Designing a minibinder against a DUF2383 protein

The binder covers a helical, methionine-rich surface on a DUF2383 domain-containing protein from Oscillospiraceae. All structures and outcomes here are computed, and none has been tested in the laboratory.

The target, which may be one domain of the full protein, is: MPEENTEILDEICKVCSMGQEAVNLLLPKVHDDQMRTQLFSQRKTYEQTGYKARQMLEENGEEPKNETGPMKKAMLWSGVQMNTLADSSAEHIAEMMVQGTGMGIISLQQCLNDMPKSSSNARTLAENLIRKEEQTIEQLKGML

The starting binder, 74 residues long, is: SSEKAFYFRFFAYIFFKERYGEEAAESIVELLADIDVGSEEFKEAFKELSRRILMAKSDEEEVEAIKEFIKRVL

This is the structural model for those sequences.
Amino acid sequence: MPEENTEILDEICKVCSMGQEAVNLLLPKVHDDQMRTQLFSQRKTYEQTGYKARQMLEENGEEPKNETGPMKKAMLWSGVQMNTLADSSAEHIAEMMVQGTGMGIISLQQCLNDMPKSSSNARTLAENLIRKEEQTIEQLKGML
Amino acid sequence: SSEKAFYFRFFAYIFFKERYGEEAAESIVELLADIDVGSEEFKEAFKELSRRILMAKSDEEEVEAIKEFIKRVL
């Protein structure tokens, strides 16, 4: 597998790992059933997509890099705590999720743009995740 | 609130301890003790810091984000 395919698959794993971490940090703050259902759906997408990317890496003798490093975990934890201290409403959590989901889209798209030689399978998985994240943002907009 | 300041200082401590050791982390946390975490300037600076840390592709990018944040809020 070309190095570019490995980089795309690693990026998918990182985005999915950070997304799962963010959802896990936000779930205890959520009291709205619709928001909770939305977060479960996003976590499931990240779990399934991350699993597929990991399988593709392992099929080629690669190991996924550590998905979320200690600095990013510390930033996620600190950020969630600070932003939900005074306002843990469904609307505010939706705003936080829009911002985080948007960062994931940007990261994935930048990776694709930098890797023009990547295989159609790795690119397709990344493009599918981007489309799901775009749909997620449309759903979250209705909850703002 | 003092809780907001605690969470931010916790992040700063972990980051600098991992990179430069405990003495540097303690010095940075003391330097940040007087920052008004409720100000609009801090809110904007922290939002940008969060974006840059979470999107960073290397340790060097993380370090640059922290340095620029410190310059902005001090």

The binder's first and third helices meet the target mainly between its Met71 and Leu85, and the end of the third helix reaches target Met103 and Ile106. Every swap is in the binder. Each mutant is built from the best design so far and compared with it.

Problem: Characterise the predicted binding outcome of phenylalanine 42 to proline with leucine 49 to asparagine.

Solution: Impaired binding is predicted, and the swaps are dropped. In the third helix, binder Phe42 rests on target Met82 and binder Leu49 on target Met75, but the mutant cannot be placed reliably. Proline can disrupt a helix and polar asparagine is a poor partner for methionine, so either could be responsible.

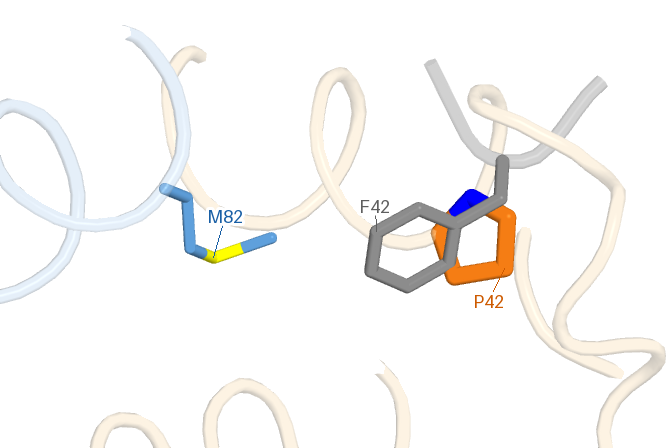
Phenylalanine 42 to proline, overlaid on the earlier pose, with the old side chain gray, the new one orange and target Met82 blue. Here and below, any dashes link polar atoms that lie close in one sampled model; some don't hold up in repeat predictions, and the text doesn't count them.

Problem: Is predicted binding lost with serine 27 to arginine?

Solution: No, a gain is predicted, and the swap is kept. Neither side chain makes steady contact with the target from this spot in the second helix. Binder Ile14 newly meets target Ala74, but any effect is indirect and the contacts do not explain it.

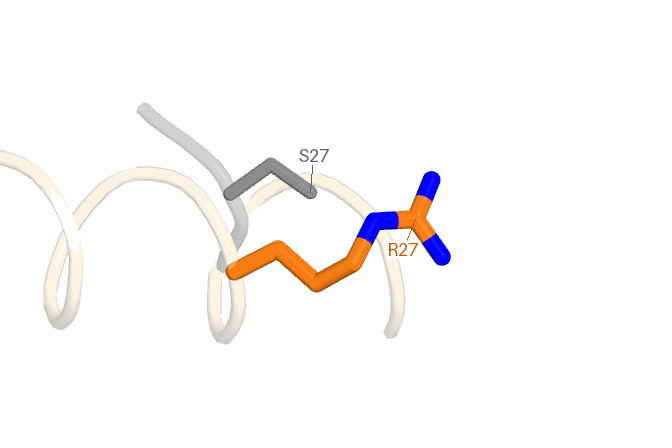
Serine 27 to arginine, with no target residue near enough to draw.

Problem: Indicate whether methionine 55 to leucine raises, lowers or preserves predicted binding.

Solution: It lowers predicted binding, so methionine stays. At the end of the third helix, binder Met55 spans target Met103 and Ile106, whereas leucine reaches only Met103. The longer, unbranched chain probably fits this patch better. Binder Lys57 also stops sitting near the like charge of target Lys14, which evidently does not compensate.

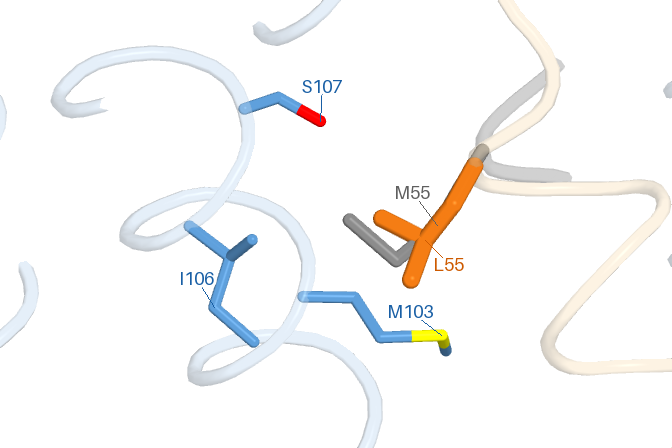
Methionine 55 to leucine beside target Met103, Ile106 and Ser107.

Problem: Characterise the predicted binding outcome of phenylalanine 15 to tryptophan with methionine 55 to valine.

Solution: Predicted binding is severely impaired, and neither swap is kept. Binder Phe15, in the first helix, lies against target Met71, and binder Met55 against target Met103 and Ile106. The mutant has no dependable position on the target. Tryptophan may be too bulky or valine too short, and the pair cannot tell us which.

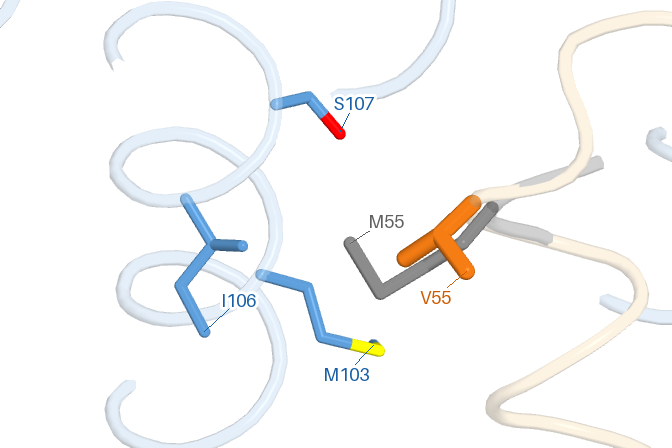
Methionine 55 to valine beside target Met103, Ile106 and Ser107.

Problem: Is predicted binding lost with phenylalanine 10 to threonine and glutamate 18 to tyrosine?

Solution: No, predicted binding improves, and both first-helix swaps are carried forward. Binder Thr10 touches target Trp77, as the phenylalanine does. Binder Glu18 meets target Pro70 at this stage, while tyrosine covers both Pro70 and Met71. A ring plausibly suits these nonpolar residues better than a charge, though neither swap is tested alone. The gain comes despite binder Lys4 leaving target Leu85 and binder Tyr7 losing a backbone hydrogen bond to target Ser78.

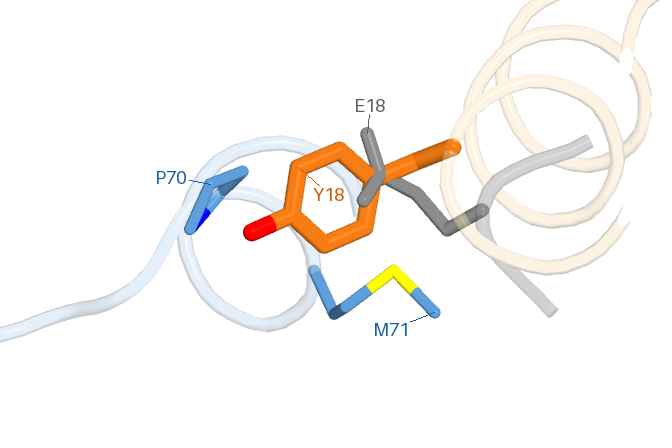
Glutamate 18 to tyrosine beside target Pro70 and Met71.

Problem: Indicate whether leucine 49 to glutamine with alanine 56 to valine raises, lowers or preserves predicted binding.

Solution: The pair lowers predicted binding sharply and is discarded. Binder Leu49 covers target Met75, and the backbone of binder Ala56, in the loop after the third helix, hydrogen bonds to target Lys72. The mutant's placement is too uncertain to give contacts. A polar group at 49 may again be unwelcome, or branched valine may strain the loop.

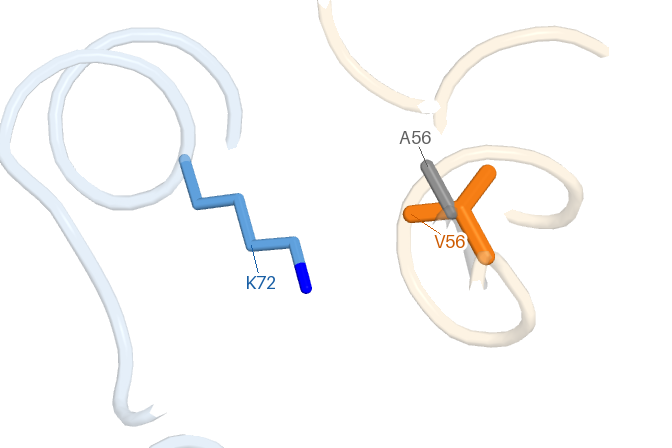
Alanine 56 to valine beside target Lys72.

Problem: Characterise the predicted binding outcome of phenylalanine 11 to methionine with leucine 54 to asparagine.

Solution: Greatly impaired binding is predicted, so both original residues remain. Binder Phe11 sits against target Ala74, Met75 and Ser78, while binder Leu54 nestles among target Lys72, Met75, Leu76 and Met103. No trustworthy complex emerges for the mutant. Losing the ring or putting an amide into a greasy site could each disturb the fit around target Met75.

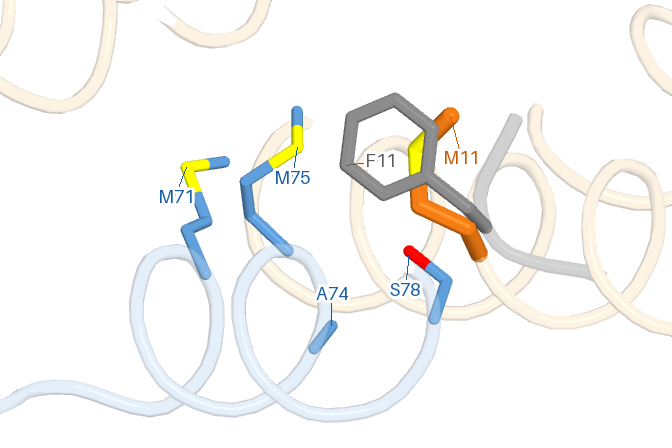
Phenylalanine 11 to methionine beside target Met71, Ala74, Met75 and Ser78.

Problem: Is predicted binding lost with isoleucine 14 to lysine?

Solution: No, predicted binding rises, and lysine joins the best design so far. Both side chains touch target Ala74 from the first helix, and binder Phe46 loses contact with target Gly79. Lysine may offer its hydrocarbon stem to the alanine while its charge faces water, but the contacts do not account for the gain.

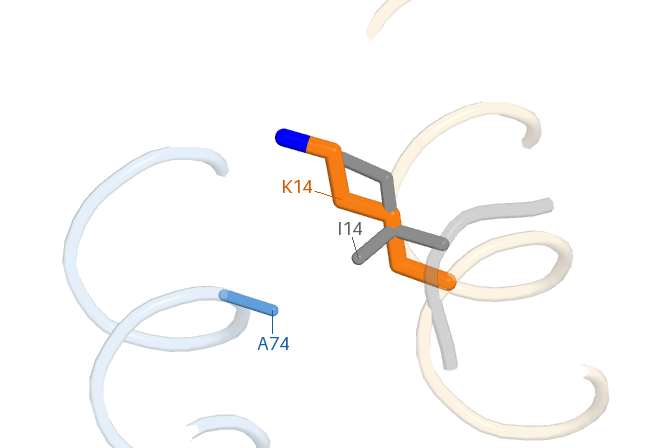
Isoleucine 14 to lysine beside target Ala74.

Problem: Indicate whether phenylalanine 8 to alanine raises, lowers or preserves predicted binding.

Solution: It lowers predicted binding greatly, and phenylalanine stays. The ring of binder Phe8 leans on target Met82, whereas alanine makes no lasting contact. Binder Phe11 also loses target Ser78, although binder Leu54 picks up target Met103. Removing the ring probably leaves a gap and may loosen the first helix.

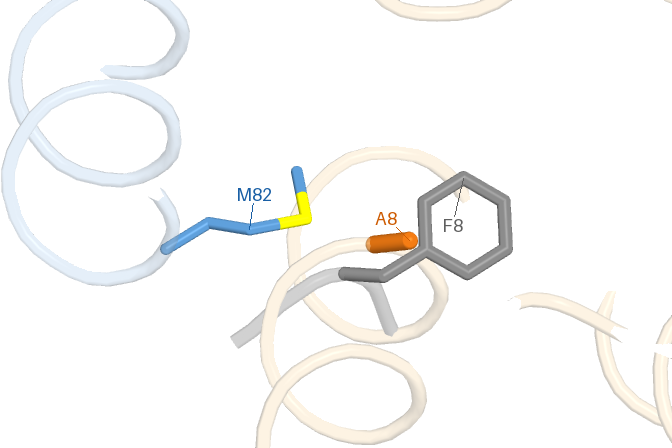
Phenylalanine 8 to alanine beside target Met82.

Problem: Characterise the predicted binding outcome of alanine 56 to glycine with lysine 57 to isoleucine.

Solution: Predicted binding is much weaker, and the loop is left as it is. Binder Ala56 makes the backbone bond to target Lys72, and binder Lys57 grazes target Glu11, Ser107 and Gln110. The mutant settles into no reliable arrangement. Glycine may make the loop too flexible, or isoleucine may be ill suited to those polar neighbours.

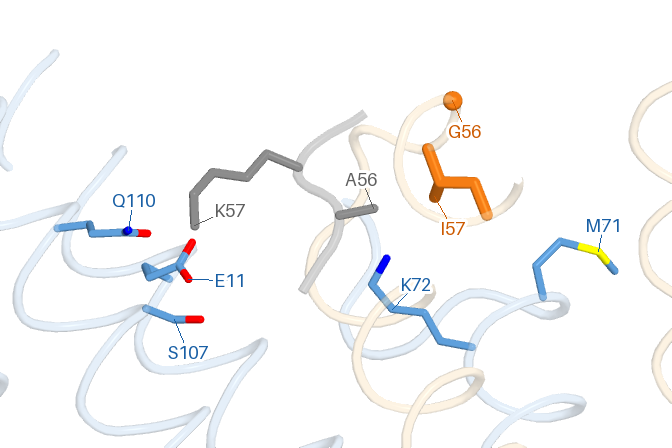
Alanine 56 to glycine and lysine 57 to isoleucine, overlaid on the earlier pose, with target Glu11, Met71, Lys72, Ser107 and Gln110.

Problem: Is predicted binding lost with lysine 4 to arginine and arginine 51 to tyrosine?

Solution: No, a gain is predicted, and both swaps are kept. Binder Lys4 rests on target Met82, while arginine only brushes Met82 and Leu85. In the third helix, binder Arg51 skims target Met103, while tyrosine lies firmly against it. Binder Leu54 also gains that methionine, and binder Phe42 leaves target Met82. Better nonpolar cover of Met103 is a plausible cause, but neither swap can be credited separately.

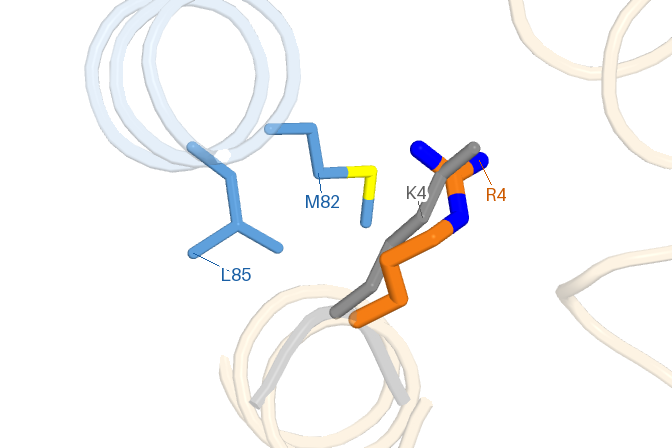
Lysine 4 to arginine beside target Met82 and Leu85.

Problem: Indicate whether alanine 56 to methionine raises, lowers or preserves predicted binding.

Solution: It lowers predicted binding steeply and is rejected. The backbone bond to target Lys72 survives, but binder Ile53 no longer nestles against that lysine. New contacts from binder Arg4 and Phe42 to target Met82, and from binder Phe46 to target Ser78, do not rescue the mutant. Taken with the valine and glycine mutants, this suggests that the loop needs a residue that is small without being floppy.

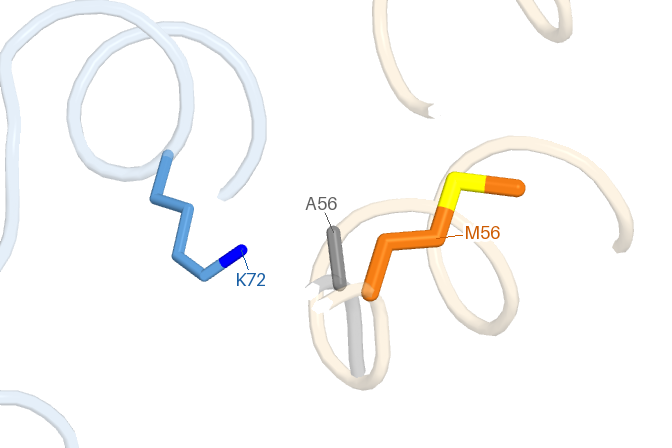
Alanine 56 to methionine beside target Lys72.

Problem: Characterise the predicted binding outcome of isoleucine 53 to threonine with lysine 57 to glutamate.

Solution: Impaired binding is predicted, and neither swap is retained. Like isoleucine, binder Thr53 touches target Met75 and makes a backbone bond to target Lys72, but it no longer lies along that lysine. Binder Glu57 trades light contact with target Glu11, Ser107 and Gln110 for a glancing one with target Lys14. Either the smaller nonpolar surface or the reversed charge could be the cost.

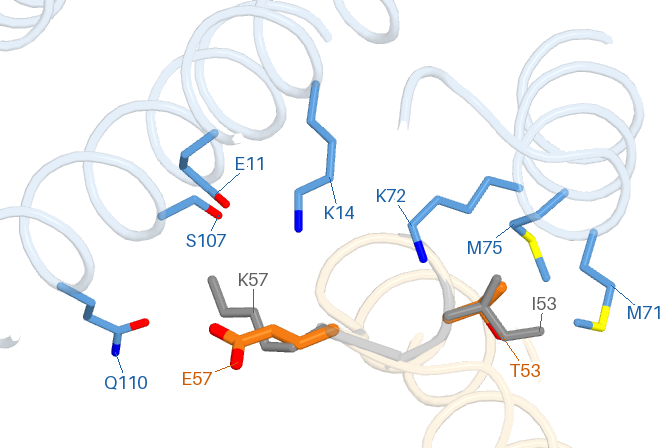
Isoleucine 53 to threonine and lysine 57 to glutamate, with target Glu11, Lys14, Met71, Lys72, Met75, Ser107 and Gln110.

Problem: Is predicted binding lost with tyrosine 7 to methionine?

Solution: Yes, predicted binding declines sharply, so tyrosine stays. Binder Tyr7 fits against target Trp77, Gln81 and Met82. Methionine keeps these and adds target Leu85, and binder Arg4 settles onto target Met82. However, binder Lys14 loses target Ala74 and binder Asp59 loses target Met71. The rigid ring may seat the first helix in a way that a flexible chain cannot, even one with more neighbours.

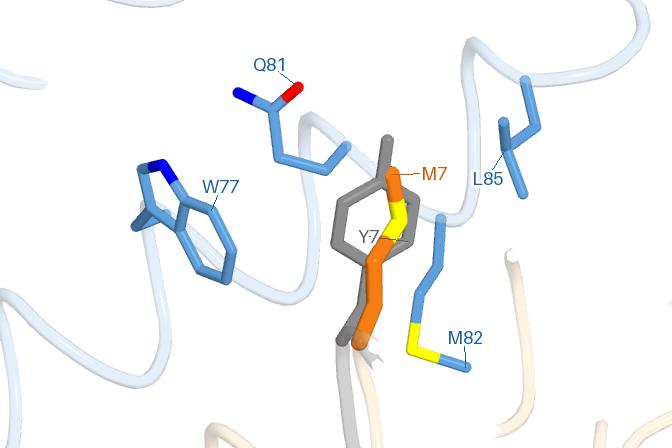
Tyrosine 7 to methionine beside target Trp77, Gln81, Met82 and Leu85.

Problem: Indicate whether arginine 19 to glutamate raises, lowers or preserves predicted binding.

Solution: It lowers predicted binding by a wide margin, and arginine is retained. From the first helix, binder Arg19 lies along target Met71, which glutamate scarcely reaches. The shorter chain probably covers the methionine less well, and the charge reversal may also matter.

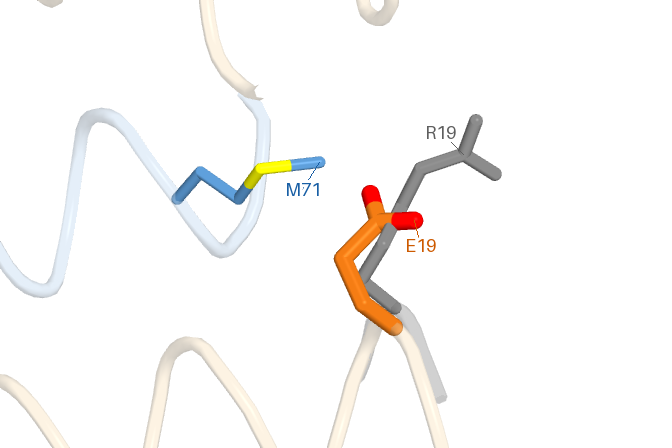
Arginine 19 to glutamate beside target Met71.

Problem: Characterise the predicted binding outcome of phenylalanine 46 to tyrosine.

Solution: Predicted binding is essentially unchanged, and the swap is not adopted. Either ring lies against target Met75 and Met82 from the third helix. Tyrosine adds hydrogen bonds to target Ser78 and the backbone of target Gly79, which may only repay the cost of taking its hydroxyl out of water.

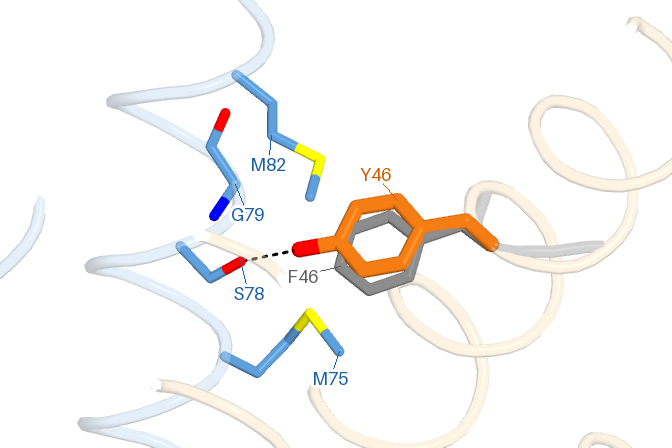
Phenylalanine 46 to tyrosine beside target Met75, Ser78, Gly79 and Met82.

Problem: Is predicted binding lost with phenylalanine 11 to tyrosine and methionine 55 to threonine?

Solution: Yes, predicted binding falls heavily, and both swaps are dropped. Binder Tyr11 keeps target Ala74 and Met75 but loses Ser78. Binder Thr55 loses target Ile106 and hardly reaches Met103. Binder Lys14 also leaves target Ala74, and binder Asp59 and Glu62 leave target Met71. A shorter chain at 55 again accompanies a predicted loss, though the added hydroxyl at 11 may contribute.

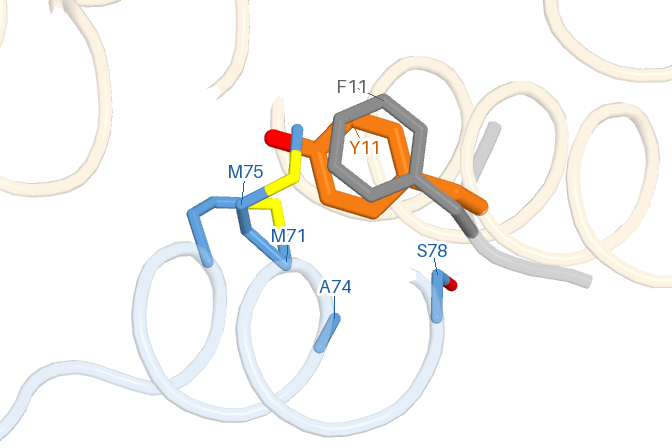
Phenylalanine 11 to tyrosine beside target Met71, Ala74, Met75 and Ser78.

The best design overall carries lysine 4 to arginine, phenylalanine 10 to threonine, isoleucine 14 to lysine, glutamate 18 to tyrosine, serine 27 to arginine and arginine 51 to tyrosine. It is predicted to bind far better than the start, with a confidently modelled interface.

Its sequence is: SSERAFYFRTFAYKFFKYRYGEEAAERIVELLADIDVGSEEFKEAFKELSYRILMAKSDEEEVEAIKEFIKRVL

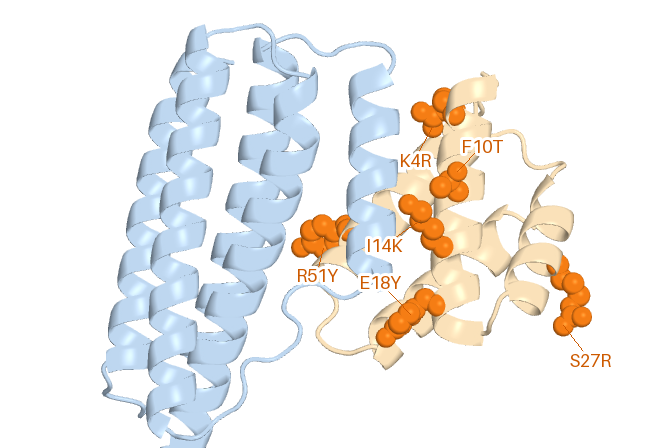
The whole final complex, with the target pale blue, the binder pale orange and the side chains that differ from the start as orange spheres.

The predictions favor covering this target's methionines with rings and long side chains. Binder Phe11, Phe46, Leu49, Ile53 and Leu54 surround target Met75, and binder Phe15, Tyr18 and Arg19 cover target Met71. Binder Tyr51 and Met55 lie on target Met103, with Met55 also reaching Ile106. The evidence is clearest where single swaps isolate it, favoring rings at binder positions 7 and 8, arginine at 19, methionine at 55 and alanine at 56. Binder Phe8 is worth keeping even though it makes no steady contact in the final model. Target Lys72 supplies a polar anchor, bonding to the backbone of binder Ile53 and Ala56 and forming a salt bridge with binder Glu62. Lysine at binder position 14 and arginine at 27 are also favored, for less evident reasons.

The predictions argue against shortening binder position 55, enlarging 56 or making 19 acidic. Polar replacements at 49, 53 and 54 also look risky, though they appear only in paired swaps. Extra contacts or hydrogen bonds are no guarantee of stronger predicted binding, as methionine at 7 and tyrosine at 46 show.